The target is citrate lyase acyl carrier protein: MEIKRTASAGTMESSDIMITVKPSNNGIKIELKSDVEKQFGNQVKKIIKNTIEGMGVKNVYIRAQDRGALDYAIKARTRTALERASKGAEEIEK

The starting binder is a nanobody: QVQLVESGGGLVQPGGSLRLSCAASGFTVSKAIMTWVRQAPGKGPEWIADIVGDTPWYRDDSTKGRFTISRDNAKNTLYLQMTSLKPEDTALYYCTALEIPPSPSGDNVEYRGPGTQVTVSS

Co-folded model of the target and the binder:
Amino acid sequence: MEIKRTASAGTMESSDIMITVKPSNNGIKIELKSDVEKQFGNQVKKIIKNTIEGMGVKNVYIRAQDRGALDYAIKARTRTALERASKGAEEIEK
Amino acid sequence: QVQLVESGGGLVQPGGSLRLSCAASGFTVSKAIMTWVRQAPGKGPEWIADIVGDTPWYRDDSTKGRFTISRDNAKNTLYLQMTSLKPEDTALYYCTALEIPPSPSGDNVEYRGPGTQVTVSS
Repeated sequence: MEIKRTASAGTMESSDIMITVKPSNNGIKIELKSDVEKQFGNQVKKIIKNTIEGMGVKNVYIRAQDRGALDYAIKARTRTALERASKGAEEIEK
Repeated sequence: QVQLVESGGGLVQPGGSLRLSCAASGFTVSKAIMTWVRQAPGKGPEWIADIVGDTPWYRDDSTKGRFTISRDNAKNTLYLQMTSLKPEDTALYYCTALEIPPSPSGDNVEYRGPGTQVTVSS
């Protein structure tokens, strides 16, 4: 799966995570900002990375802004954002 | 109707500074992912920086430490402060807006301005 455009999934609301995806040619890069980063930051990053790899994505920039999302939500938002970003770019209106 | 209009480009000497503006209408900049993108002649587009929530995110290779993205919600305007400009920064600079949430089809809609030319030359 190739990442072709900027896309996002999720929200900045409590108990959610917002995943923003951009194209890369430098492998997988994940930037995390999480309300639970001290205790669960490594776990959140691991779930995101496993989802990226499980979808066969080799090059992507991901920013994750986590407000305490559960594991299933982290997986779902990451998958959705990657699927959206694998589509061609839409027309840009002035 | 969504509209993005960039300004602030021009000719500048190496080492100079410019501040680009992206004025938005038809949507609220704080409710979108706002991105600065540049495209040099004969090259593909290159994203530079965005703001997601209130936190900037920078591409870490080409403009590291020289460019700063900011947003003025009261003016519905996005900015790019450029310093220490180099000839390789010569490009068309434009902003994009990615709406959140996506349409009922489950996709994000992205808008783009016409851009402002930046030329860095002696």

The site spans the target's strands, including M18, K22 and R63, nearby loops and helical R84. Numbering is sequential along each chain, not by an antibody scheme. All structures and outcomes are computed rather than measured. Each design edits the template, the best binder so far.

## Design 1

Binder P56 and G106 make backbone hydrogen bonds to target R63 and R84, respectively; D54 has no steady contact. Is D54->G/P56->V/G106->L the better binder?

Prediction: No, it is comparable. V56 bonds to target K33 instead, while L106 keeps the R84 bond, which needs no particular side chain.

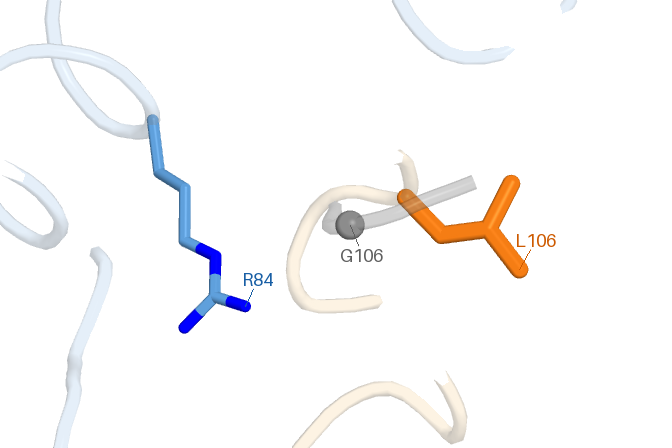
G106->L beside target R84, with old side chains gray, new ones orange and target residues blue. Here and below, any dashes link polar atoms that lie close in one sampled model; the discussion ignores those that don't recur across predictions.

## Design 2

Binder P102 rests against target R84; G53 lacks a partner. Should we expect G53->P/P102->G to improve binding?

Prediction: No, expect no meaningful change. P53 meets target M12 while G102 loses R84, possibly an even trade.

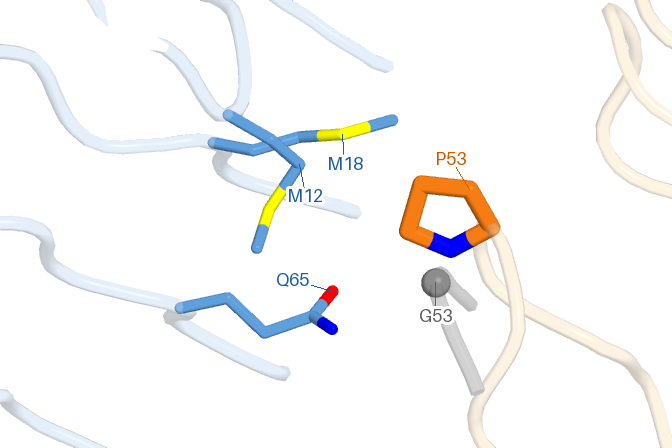
G53->P with target M12, M18 and Q65.

## Design 3

Binder P56 bonds to target R63, and L98 lies against target T6 and A7. What does P56->D/L98->S do to the interaction?

Prediction: Nothing notable. D56 only grazes R63, and S98 T6, suggesting that the original contacts are dispensable.

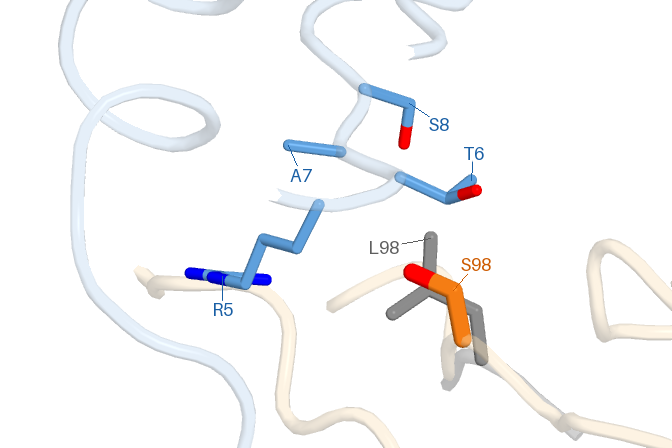
L98->S with target R5, T6, A7 and S8.

## Design 4

Binder T35 hydrogen-bonds to target K22, and G106 to target R84. Would T35->V/G106->Y compromise the binder's hold?

Prediction: Yes, likely so. No reliable binding pose emerges; the lost hydroxyl or tyrosine's bulk could be responsible.

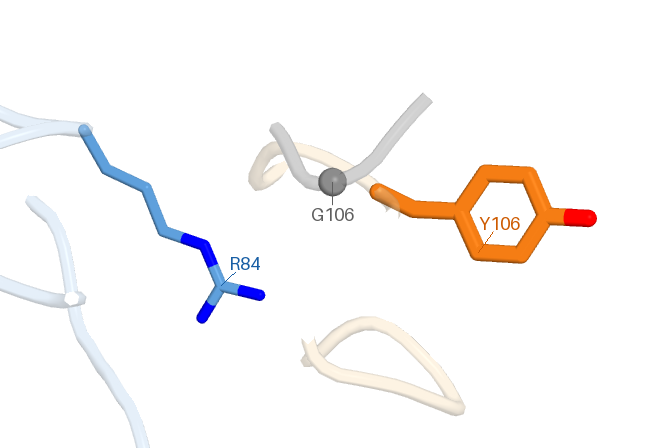
G106->Y beside target R84.

## Design 5

Binder V52 contacts target M18 and Q65, and P102 meets target R84. Should V52->L/P102->E be avoided?

Prediction: Not necessarily; it is neutral. L52 covers target M12 and M18, a greasy patch that seems to accept either aliphatic residue. E102 finds no lasting partner.

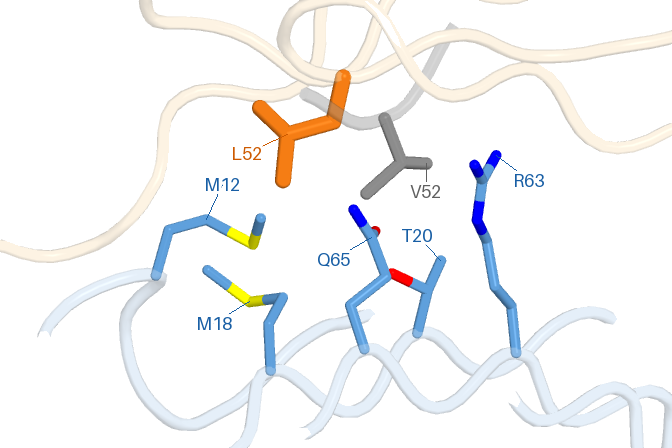
V52->L with target M12, M18 and Q65.

## Design 6

Binder I33, T55 and W57 contact target M18, K33 and R63, respectively. Does I33->N/T55->F/W57->Y reduce binding?

Prediction: Yes, it reduces it. The binder's placement becomes uncertain. Polar asparagine may suit methionine poorly, but no edit is isolated.

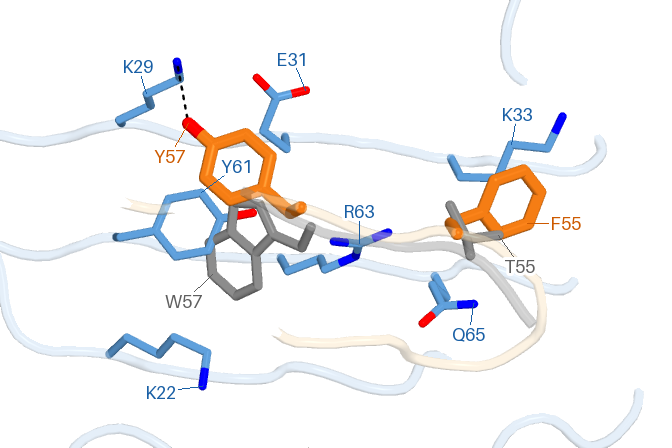
T55->F/W57->Y with target K33, R63 and Q65.

## Design 7

Binder T35 bonds to target K22, W57 leans on target R63, and R59 grazes target N25. Is T35->I/W57->L/R59->Y the better binder?

Prediction: No, it is far worse, with no dependable pose. Removing both a hydroxyl and a broad aromatic ring may cost too much.

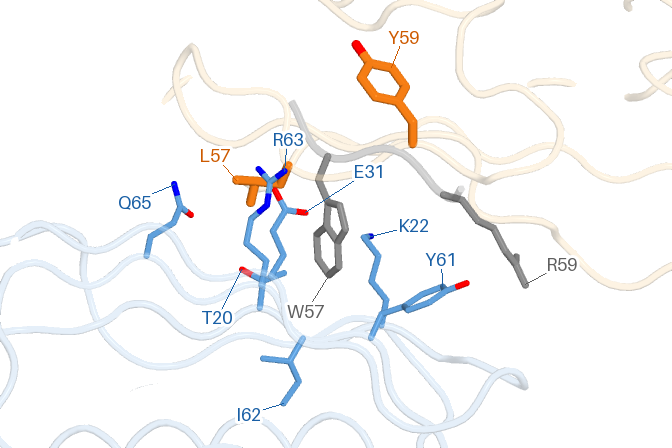
W57->L/R59->Y, laid onto the earlier pose, with target K22, Y61 and R63.

## Design 8

Binder G106 bonds to target R84, and D107 skims target R5, R84 and K87. If we introduce G106->A/D107->P, should the binder improve?

Prediction: Yes, improvement is expected, and this becomes the template. A106 keeps the bond and P107 brushes R84. The pose shifts, bringing binder R59 against target Y61 and binder E110 into a salt bridge with target R5. The edits may stiffen CDR3.

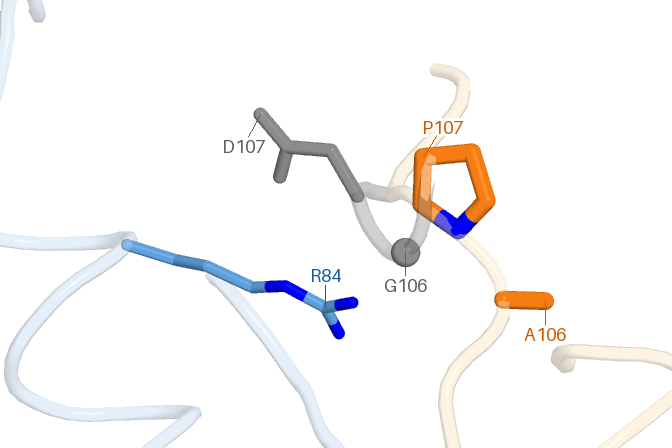
G106->A/D107->P beside target R84, with the old binder laid onto the new pose.

## Design 9

Binder T55 now contacts target R63, P107 brushes target R84, and T28 has no partner. What does T28->S/T55->V/P107->D do to the interaction?

Prediction: Nothing notable; it holds. In a shifted pose, V55 meets target K33 and Q65, and D107 forms salt bridges with target R5 and K87. Losses elsewhere, including binder I33 against target M18, may cancel these gains.

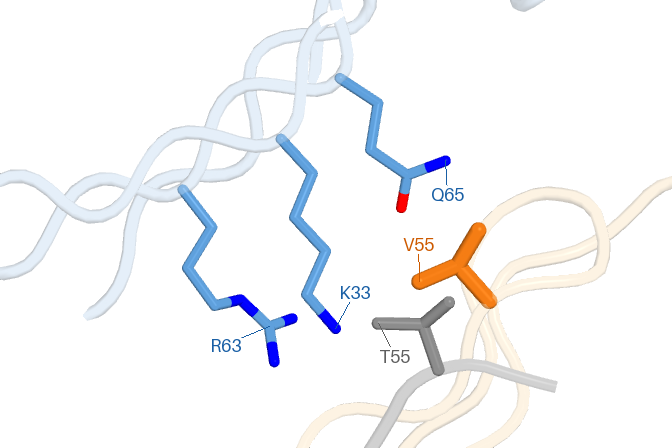
T55->V with target K33, R63 and Q65.

## Design 10

Binder S103 grazes target T11; V29 and V109 make no steady contact. Would V29->F/S103->D/V109->I compromise the hold?

Prediction: Unlikely; it probably tightens, and all three edits carry forward. D103 makes a backbone hydrogen bond to target R84, I109 skims target I92, and F29 stays unengaged. The pose shifts, setting binder T55 against target Q65. Negative charge near R84 may help, though the credit cannot be divided.

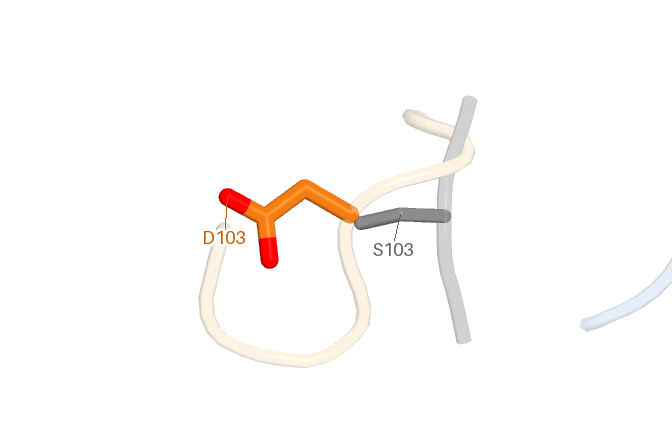
S103->D, with the old binder laid onto the new pose and no target residue close enough to draw.

## Design 11

Binder P56 has a backbone bond to target K33, while P107 and I109 lightly touch target R84 and I92. Should P56->D/P107->L/I109->L be avoided?

Prediction: Yes, binding drops sharply. D56 bonds to target R63, L109 loses contact, and binder W57 trades target K33 and Q65 for T20 and K22. Removing two prolines may loosen both loops.

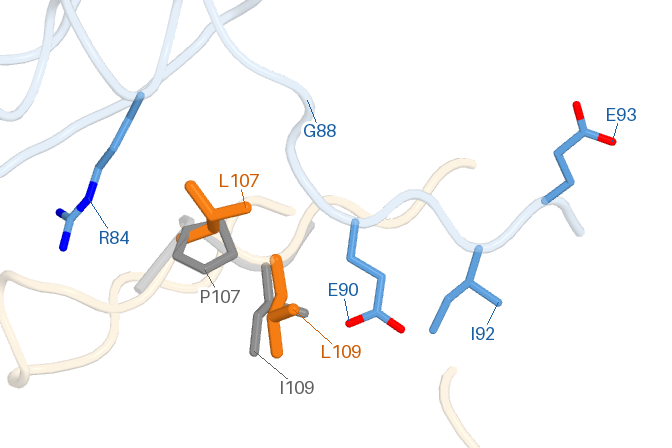
P107->L/I109->L with target R84, G88 and I92.

## Design 12

Binder I33 now only grazes target S8 and T20, as P104 does target T80 and R84. Does I33->L/P104->E reduce binding?

Prediction: Yes, it reduces it. L33 meets T20 and E104 forms salt bridges with target R77 and R84, but CDR2 loses contacts with target M12 and Q65, which may matter more.

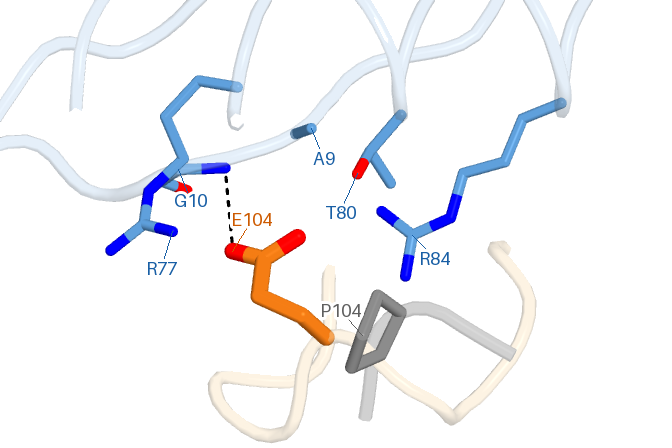
P104->E with target R77, T80 and R84.

## Design 13

Binder I100 sits against target S8 and M18, and P107 brushes target R84. Is I100->V/P107->D the better binder?

Prediction: Yes, it is better and becomes the template. V100 adds target A9, D107 pairs with target R5, and binder I33 regains M18. The smaller valine may seat more neatly. Restoring D107 brings no net gain in design 9, but neither edit is tested alone.

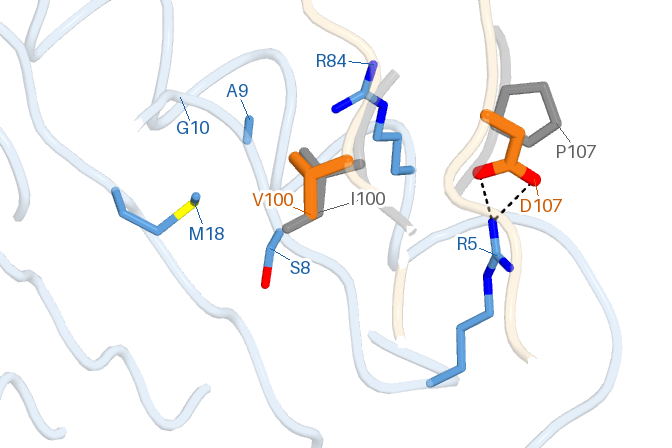
I100->V/P107->D with target R5, S8, A9 and M18.

## Design 14

Binder N108 rests on target A7 and hydrogen-bonds to the target's S8 backbone; A32 has no partner. Should we expect A32->R/N108->Q to improve binding?

Prediction: No, expect a steep decline. Q108 adds contacts with target R5 and T6, R32 finds none, and binder V100 loses target M18. The longer amide may displace CDR3.

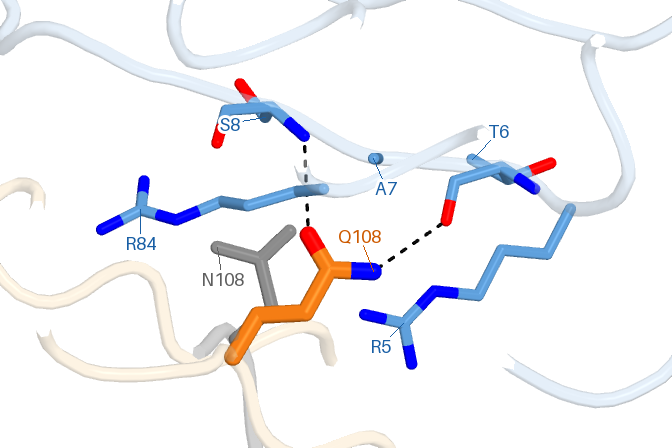
N108->Q with target R5, T6, A7 and S8.

## Design 15

Binder W57 spans target E31, K33, R63 and A64, and D107 pairs with target R5. What does W57->M/D107->R do to the interaction?

Prediction: It loosens it greatly. The pose shifts, M57 retains only E31 and R63, and the salt bridge disappears. Reduced packing and charge reversal could both contribute.

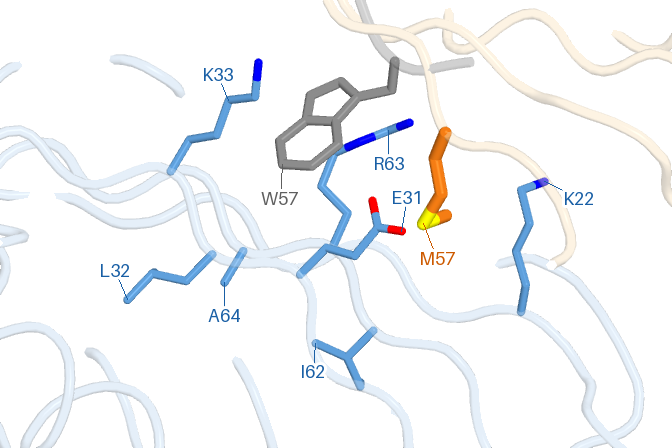
W57->M with target E31, K33, R63 and A64.

## Design 16

Binder I33 lies against target M18, and P104 skims target T80 and R84. Would I33->T/P104->E compromise the hold?

Prediction: Yes, likely so. E104 hydrogen-bonds to T80, but T33 loses M18. Lost hydrophobic contact or lost proline rigidity may explain the decline.

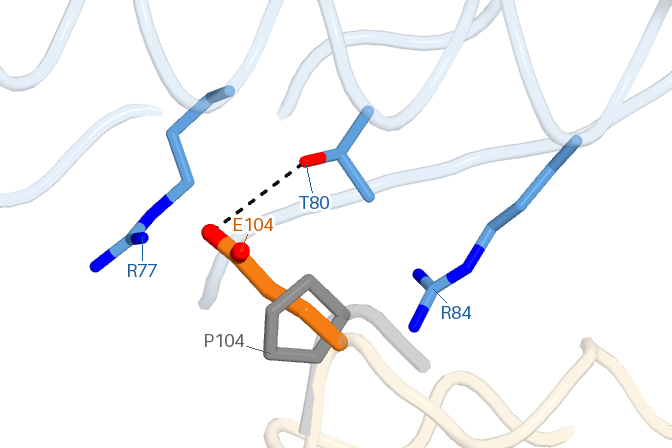
P104->E with target R77, T80 and R84.

## Design 17

Binder I33 contacts target M18, and N108 engages target A7 and S8. Should I33->Y/N108->F be avoided?

Prediction: Yes, binding drops steeply, leaving no trustworthy pose. The rings may crowd the target's strands, and phenylalanine cannot supply asparagine's hydrogen bond.

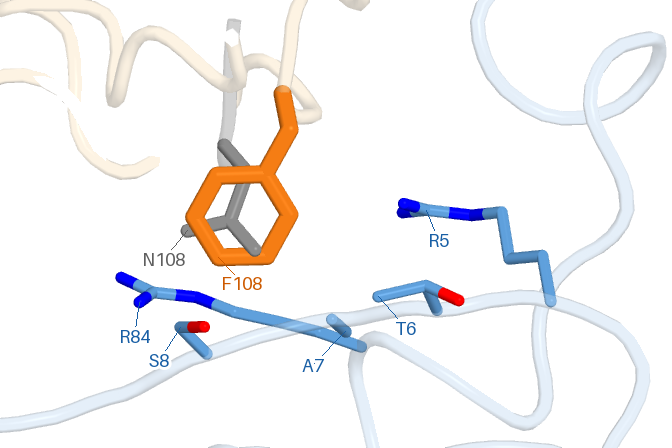
N108->F with target R5, A7 and S8.

## What this target wants

The best overall is design 13: QVQLVESGGGLVQPGGSLRLSCAASGFTFSKAIMTWVRQAPGKGPEWIADIVGDTPWYRDDSTKGRFTISRDNAKNTLYLQMTSLKPEDTALYYCTALEVPPDPSADNIEYRGPGTQVTVSS

It carries V29->F/I100->V/S103->D/G106->A/V109->I and is predicted to be far better than the start, with moderate confidence in its interface.

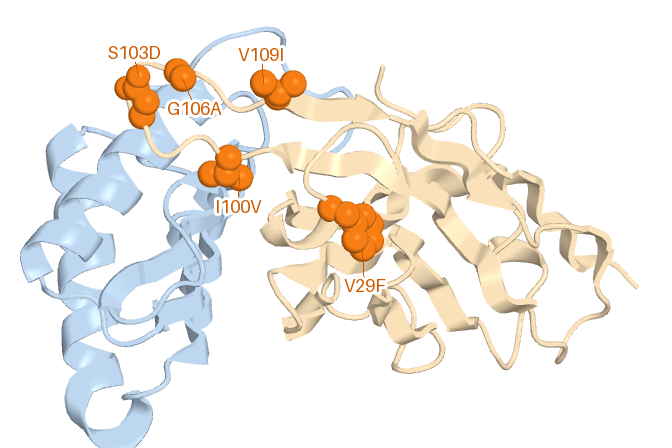
The final complex, target pale blue and binder pale orange, with side chains that differ from the start as orange spheres.

The predictions favor modest aliphatic side chains at binder positions 33, 52 and 100 around target M18, and tryptophan at 57 across target E31, K33 and R63. Binder acids meet target bases: D50 with K22 and R63, D60 with K29, and D107 with R5. In CDR3, P101, D103 and A106 hold target R84 through backbone bonds, while the short amide of N108 reaches the target's S8 backbone.

The predictions disfavor designs that replace binder I33, T35, W57, P104 or N108, or put a positive charge at 107, although these edits always come with others. Added contacts do not assure a gain when existing packing is lost.